# A nanobody against a bacterial anti-sigma factor antagonist

The target, an anti-sigma factor antagonist from unclassified bacteria: MEFKLEERSQGDVVVLDVRGNLDVQSAPTLKVRLDSLVNFGHQKIVLNLSDVGFIDSTGVGSLIYAQKIINPIKGGLRIIGITPRNLNVFSVMNLTDVFSIMKTEEAAVGSFHRDDSTVH

The starting nanobody, numbered sequentially along its chain: QVQLQESGGGLVQAGGSLRLSCAVSGSVSNIDLTDWYRQAPGKQRELVASLDNFGVTKYADSVKGRFTITRDNAKNTVYLQMNSLKPEDTAVYYCHAVSATGNLFDPPAHYWGQGTQVTVSS

Folding the sequences together gives this model.
């Protein structure tokens, strides 16, 4: 499957649609795109992994880098569409608590536009 | 290491066209993303167009349908074709390249050209 990384906007939220595999050959492109988005002021990023066939440790590394560079007070990284196989990769690496994994694009986008504290 | 040289800027009347070139030299392997940015006086630099290694392009909304980014791998040159130019397109245009380093967790390397002036008269 040929790797493709496509960008969409939902207001001030950037949605990146990832297709193909996240591995040694493709992870640099994802890393560079995320770095450039953050460097030029985007702080609310949703990563859609629903068309990702497989993620290796190099792919996970690019996501860790992205999580590190995004200011969590002004935004963050949200992951949607992760397959059970790829979620297991995160689990084996003890990384499920590192990332904000959500069920739908609507939930991920909405998480940036309301206070996560639902009380007072 | 990597050097970027823009050319093709100038003065053009509204409705006209220009093609900017960005020649890439030096250690040119593994450029992962090439962009065009622009900066008008008193404004922040903004992304105009980008092209990644997989051929995926992105454009600012203000230039969609009018500007096209392309690459000639044989010449190591990236182009920005600018059609239907408007006075609002007046800016210094910068070529920008980003390369992932060999280290997984290190920041990518960023390279900038010196810029080329585009002036669109009404």
């Amino acid at each position: 499957m040929e790797f493709k990384l496509e960008e969409r906007s939902q207001g001030d939220v950037v949605v990146l649609d990832v297709r193909g595999n996240l591995d040694v050959q493709s992870a640099p492109t994802l890393k560079v795109r995320l770095d450039s988005l953050v460097n030029f002021g985007h702080q609310k990023i949703v990563l859609n992994l629903s068309d990702v066939g497989f993620i290796d440790s190099t792919g996970v590394g690019s996501l860790i880098y992205a999580q590190k560079i995004i200011n969590p007070i002004k935004g963050g990284l949200r992951i949607i569409g992760i397959t059970p196989r790829n979620l297991n990769v995160f689990s084996v690496m003890n990384l499920t608590d590192v990332f904000s994994i959500m069920k739908t694009e609507e939930a991920a986008v909405g998480s940036f536009h309301r206070d996560d504290s639902t009380v007072h | 290491q990597v050097q970027l040289q823009e050319s093709g800027g100038g003065l053009v009347q509204a409705g006209g066209s220009l093609r900017l070139s960005c020649a890439v030299s030096g250690s040119v392997s593994n450029i992962d993303l090439t962009d065009w940015y622009r900066q008008a006086p008193g404004k922040q630099r903004e992304l105009v167009a980008s092209l990644d290694n997989f051929g995926v392009t992105k454009y600012a909304d203000s230039v969609k349908g009018r500007f096209t980014i392309t690459r000639d791998n044989a010449k190591n040159t990236v182009y920005l074709q600018m059609n239907s130019l408007k006075p609002e397109d007046t800016a210094v245009y910068y070529c920008h390249a980003v390369s992932a380093t060999g280290n997984l967790f290190d920041p990518p390397a960023h390279y900038w050209g010196q810029g080329t002036q585009v002036t669109v008269s009404s």

Every structure and every change in binding described here was computed rather than measured.

## CDR1 and CDR3 against the helices

Trial 1 changed the binder's leucine 33 to phenylalanine and proline 107 to serine, a large loss for predicted binding. Leu33 had rested on target Val32, while Pro107 grazed target Tyr65. The variant could not be placed reliably, so crowding by the ring and a loosened CDR3 were only possible explanations. The starting design remained the reference, the best design so far.

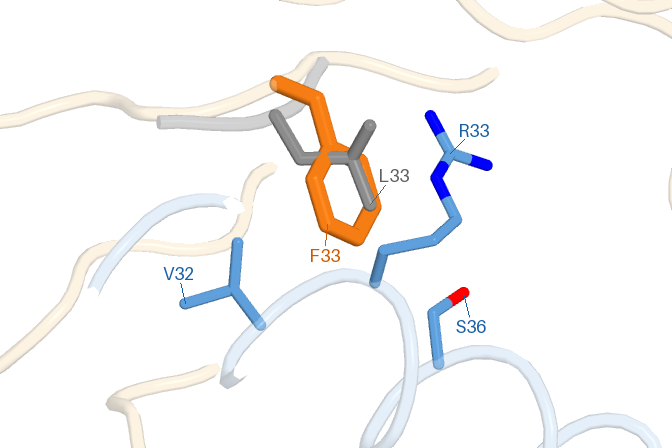
Leucine 33 to phenylalanine near target Val32 and Ser36, with the old side chain gray, the new one orange and target residues blue. Only one of the repeated predictions is pictured each time, with dashes for its possible hydrogen bonds; the description keeps to bonds found in a majority of the models.

## CDR2 around target Thr29

In trial 2, with aspartate 32 to glutamate and phenylalanine 54 to histidine, predicted binding was lower. Asp32 had touched target Val32, and Phe54 had lain against target Phe3, Ser26 and Thr29. No dependable pose emerged. The longer acid or the more polar ring may have fitted poorly.

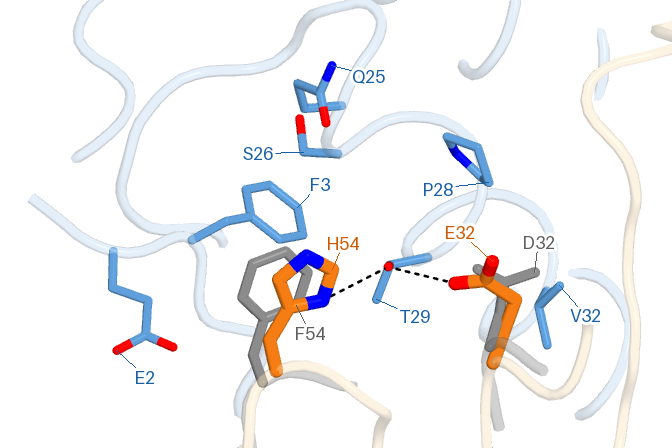
Aspartate 32 to glutamate and phenylalanine 54 to histidine near target Phe3, Thr29 and Val32.

Trial 3, phenylalanine 54 to leucine with leucine 104 to phenylalanine, strengthened the modelled association relative to the reference. Leu54 kept target Thr29 and exchanged Phe3 and Ser26 for Leu5, a natural aliphatic partner. Phe104 lay on target Ser57 and Gly61, giving up Thr58 and a backbone hydrogen bond to Lys31. Glycine's lack of a side chain may have left room for the ring.

The whole binder shifted, too. Its Leu47 reached target Asn39 and Phe40, and its Ser50 hydrogen-bonded to target Ser36, while its Tyr37 left Phe40. Neither swap could take sole credit, and both entered the reference.

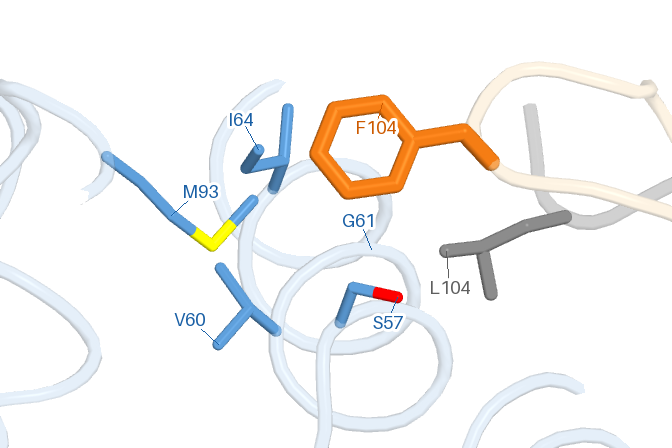
Leucine 104 to phenylalanine near target Ser57 and Gly61, with the old binder overlaid on the new pose.

## CDR3 at target Ile64 and Tyr65

Trial 4 changed tyrosine 59 to leucine and proline 108 to histidine, and computed binding moved sharply downward. Tyr59 had only brushed target Phe40, whereas Pro108 had sat against target Tyr65. Proline stiffens a loop and pairs well with aromatic rings, making its removal the likelier cause, though the variant's position was too uncertain to tell.

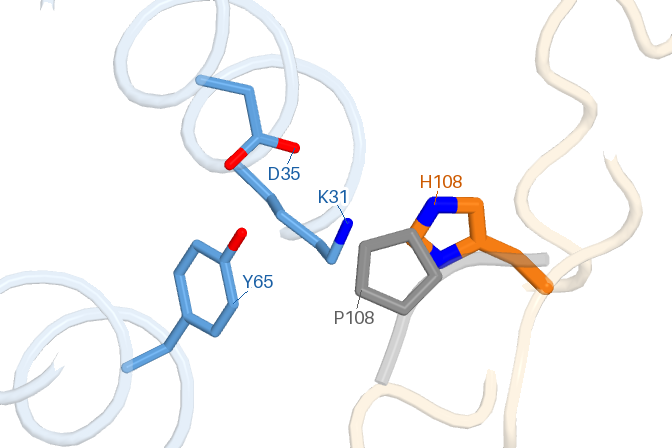
Proline 108 to histidine near target Lys31, Asp35 and Tyr65.

The trial 5 variant, aspartate 32 to asparagine with phenylalanine 105 to valine, was predicted to be a much weaker binder than the reference. Asp32 had met target Val32, and Phe105 had covered target Ile64. New contacts could not be assigned. Valine may have been too short to reach Ile64, or the lost charge may have mattered.

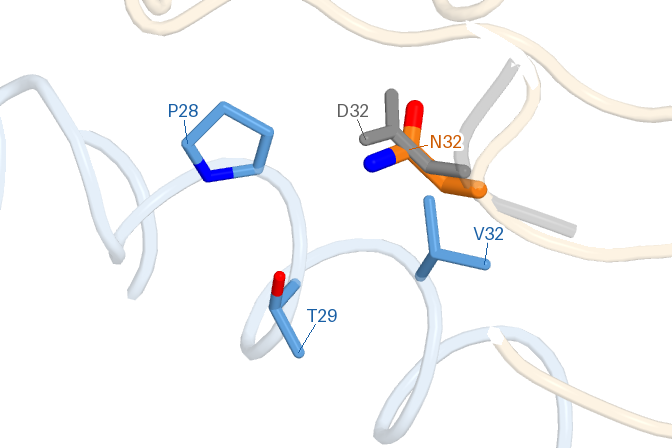
Aspartate 32 to asparagine near target Pro28, Thr29 and Val32.

## CDR2 and CDR3 across the helical face

In trial 6, asparagine 53 to threonine with proline 108 to arginine greatly hindered predicted binding. Asn53 had hydrogen-bonded to target Thr29, and Pro108 had leaned on target Tyr65. With no trustworthy pose to inspect, threonine's shorter reach and arginine's charged bulk were both plausible causes.

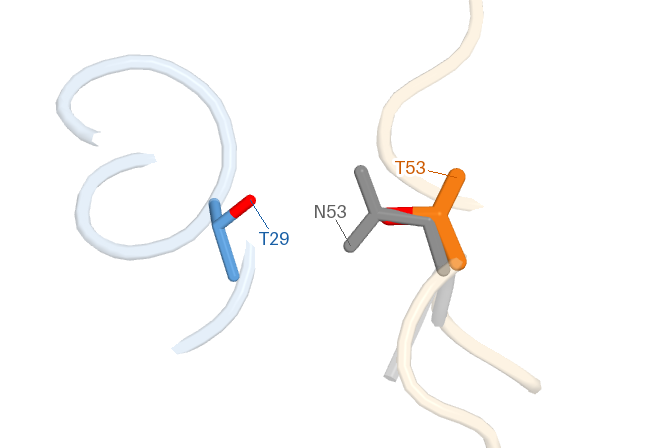
Asparagine 53 to threonine beside target Thr29, overlaid on the reference pose.

Trial 7, lysine 58 to valine with phenylalanine 105 to tryptophan, was a heavy loss for modelled binding. Lys58 had done two jobs: its charged tip formed a salt bridge with target Glu7, and its long chain lay along target Ser36, Leu37 and Phe40. Valine offers neither charge nor length, and tryptophan may have been too large for Phe105's place on target Ile64. The variant found no clear position.

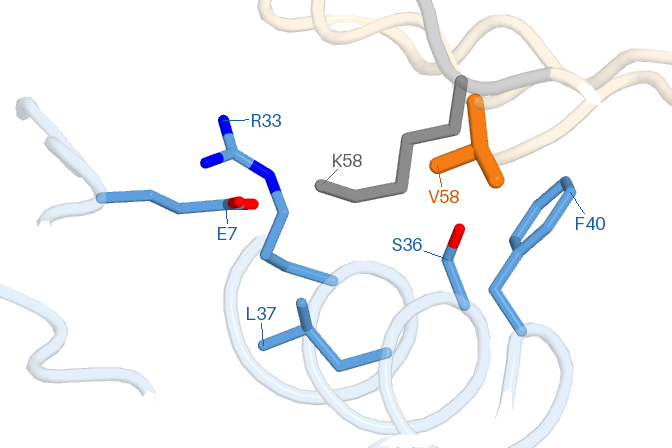
Lysine 58 to valine near target Glu7 and Phe40, overlaid on the reference pose.

For trial 8, asparagine 53 to threonine with proline 108 to histidine, expected binding was far lower. The original residues had engaged target Thr29 and Tyr65, and their replacements could not be located with confidence. Both swaps had appeared in earlier losses, but never alone, so their effects remained entangled.

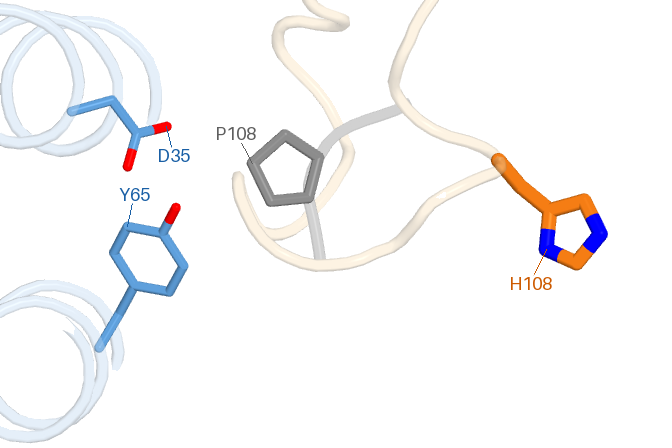
Proline 108 to histidine near target Asp35 and Tyr65, overlaid on the reference pose.

Trial 9, aspartate 32 to tyrosine with lysine 58 to isoleucine, greatly weakened the predicted association. A bulky ring replaced the small acid beside target Val32, and isoleucine could not reproduce lysine's salt bridge to target Glu7. Either might explain why no convincing complex emerged.

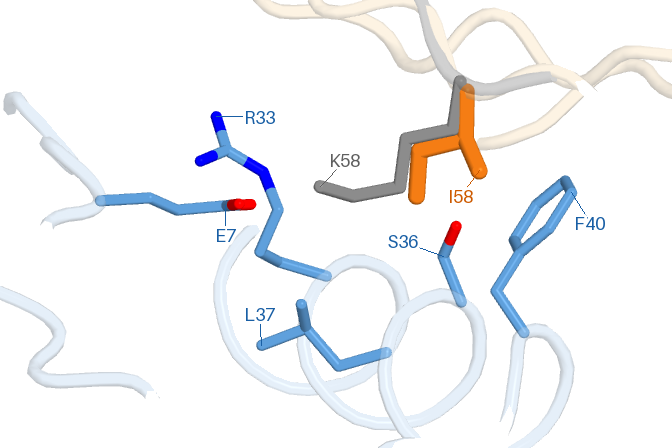
Lysine 58 to isoleucine near target Glu7 and Leu37, overlaid on the reference pose.

After valine 56 to isoleucine and proline 108 to phenylalanine in trial 10, computed binding fell steeply. Val56 had touched target Arg33 and Pro108 target Tyr65, but the new arrangement was unresolved. Polar, charged and hydrophobic replacements for Pro108 had now all accompanied large losses, suggesting that proline's compact shape or backbone constraint mattered.

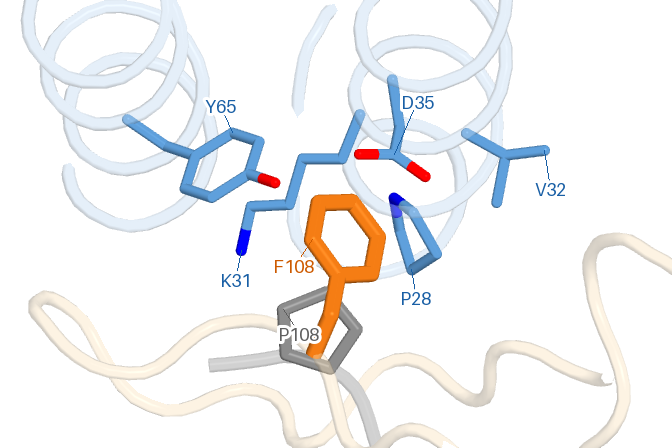
Proline 108 to phenylalanine near target Lys31, Val32 and Tyr65.

Trial 11's variant, lysine 58 to methionine with phenylalanine 104 to isoleucine, was modelled as much weaker than the reference. Methionine kept most of lysine's length but offered target Glu7 no charge, and branched isoleucine may have fitted target Ser57 and Gly61 less well than a flat ring. No reliable pose was available to check either idea.

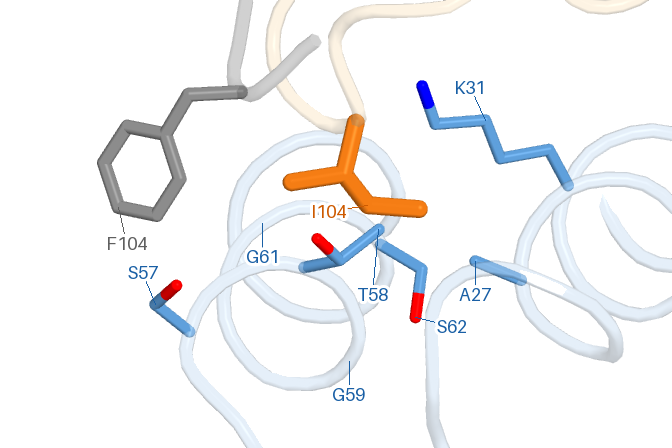
Phenylalanine 104 to isoleucine near target Ser57 and Gly61, overlaid on the reference pose.

## Around target Lys31, Arg33 and Phe40

In trial 12, valine 56 to serine with asparagine 103 to phenylalanine helped predicted binding. Ser56 only skimmed target Glu7 and Arg33, where valine had pressed on Arg33. Asn103 had hardly reached target Lys31, but now the binder's Phe103 and Thr101 both made backbone hydrogen bonds to it. The ring may have helped indirectly by settling the loop. The gain came despite binder Lys58 approaching the like-charged target Arg33, and both swaps were carried forward.

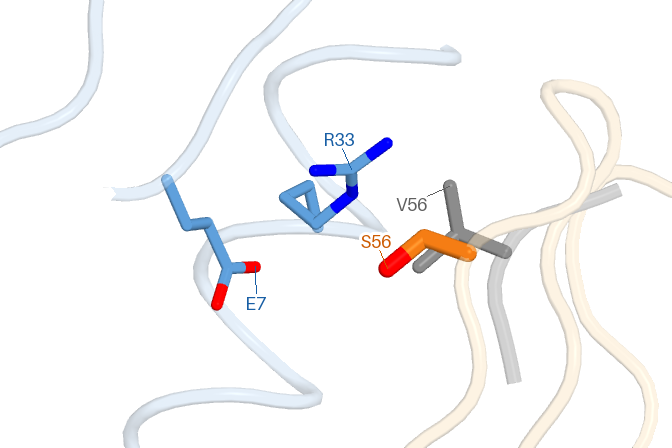
Valine 56 to serine near target Glu7 and Arg33.

Trial 13, tyrosine 59 to phenylalanine with histidine 110 to tyrosine, was a gain for computed binding. Position 59 brushed target Phe40 with or without its hydroxyl. His110 had lacked a steady partner, and Tyr110 made only glancing contact with target Asp35 and Tyr65. These faint contacts did not explain the gain. Both swaps joined the reference.

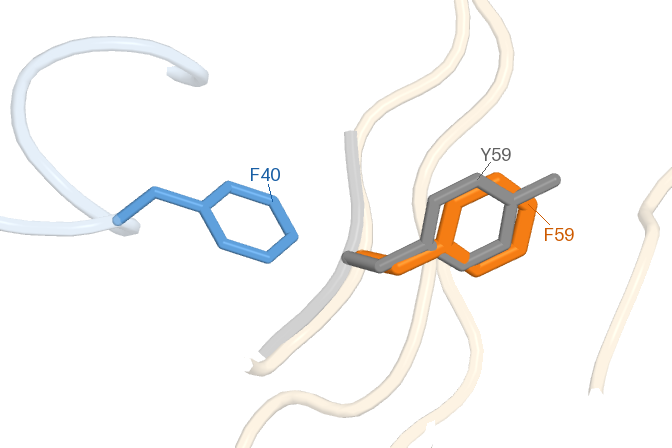
Tyrosine 59 to phenylalanine beside target Phe40.

## CDR2 beside the target's first strand

For trial 14, leucine 54 to phenylalanine with phenylalanine 104 to leucine, predicted binding was lower. Position 54 left target Leu5 and returned to Phe3 and Ser26, keeping Thr29. Position 104, which by now rested on target Ile64, went back to Gly61 and its backbone bond with Lys31. The binder shifted, its Tyr37 regaining target Phe40 and its Leu47 losing target Asn39. This reversal of trial 3 supported the Leu54 and Phe104 pairing in a second background.

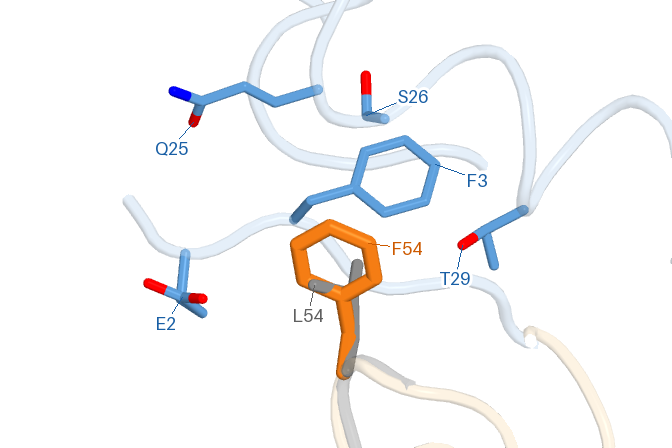
Leucine 54 to phenylalanine near target Phe3, Ser26 and Thr29, with the old binder overlaid on the new pose.

Trial 15, lysine 58 to phenylalanine with tyrosine 110 to alanine, severely weakened the modelled association. A ring could not replace the salt bridge to target Glu7, and alanine was probably too small for Tyr110's light contacts with target Asp35 and Tyr65. Lys58 had more to lose, but the variant's uncertain placement left the cause open.

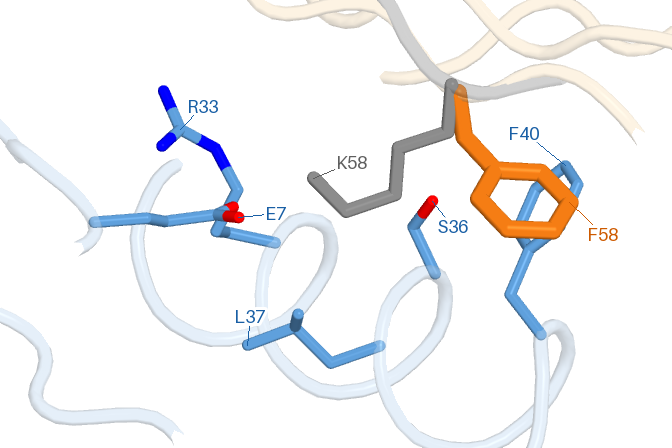
Lysine 58 to phenylalanine near target Glu7 and Phe40, overlaid on the reference pose.

Trial 16 combined leucine 54 to phenylalanine with lysine 58 to isoleucine, and predicted binding moved downward. Phe54 again traded target Leu5 for Phe3 and Ser26. Ile58 touched target Glu7 and Arg33, without lysine's salt bridge or its contacts with Ser36, Leu37 and Phe40. Binder Tyr37 returned to target Phe40 as in trial 14, suggesting that position 54 helped set the binder's orientation.

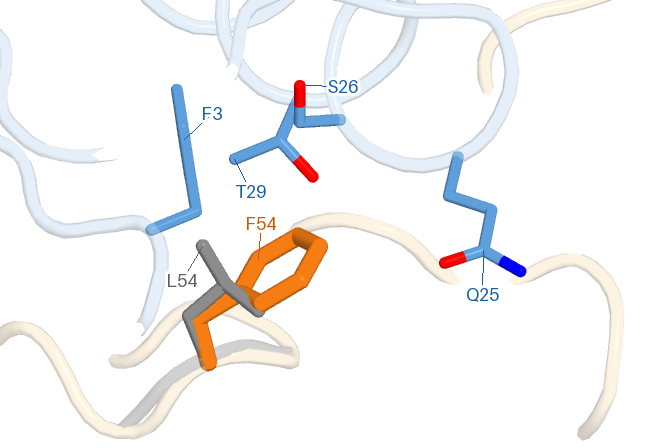
Leucine 54 to phenylalanine near target Phe3 and Thr29, with the old binder overlaid on the new pose.

## The whole interface

The best design came from trial 13, carrying Leu54, Ser56, Phe59, Phe103, Phe104 and Tyr110. It was predicted to bind far better than the start, with moderate confidence in its interface.

Its sequence: QVQLQESGGGLVQAGGSLRLSCAVSGSVSNIDLTDWYRQAPGKQRELVASLDNLGSTKFADSVKGRFTITRDNAKNTVYLQMNSLKPEDTAVYYCHAVSATGFFFDPPAYYWGQGTQVTVSS

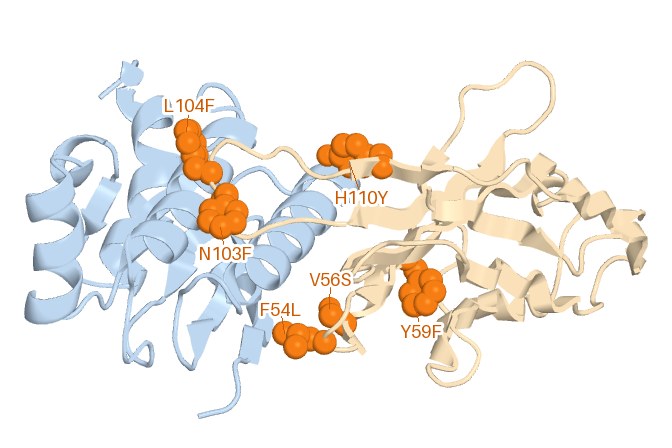
The final complex, with the target pale blue, the binder pale orange and side chains that differ from the start as orange spheres.

In CDR2, the predictions favored aliphatic Leu54 against target Leu5 and Thr29, hydrogen-bonding Asn53 beside it, and long, positive Lys58 reaching target Glu7. In CDR3, they favored aromatic Phe103 and Phe104 on target Val24 and Ile64, rigid Pro108 on target Tyr65, and a backbone able to hydrogen-bond to target Lys31. The binder's Asp32 and Leu33 covered target Val32, its Asp52 paired with target Arg33, and its framework Leu47 met target Phe40.

The predictions disfavored variants with a hydrophobic residue at binder position 58, larger side chains at 32 or 33, or replacements for Asn53, Phe105 or Pro108. Because every trial changed two residues, each of these single-position preferences remained an inference.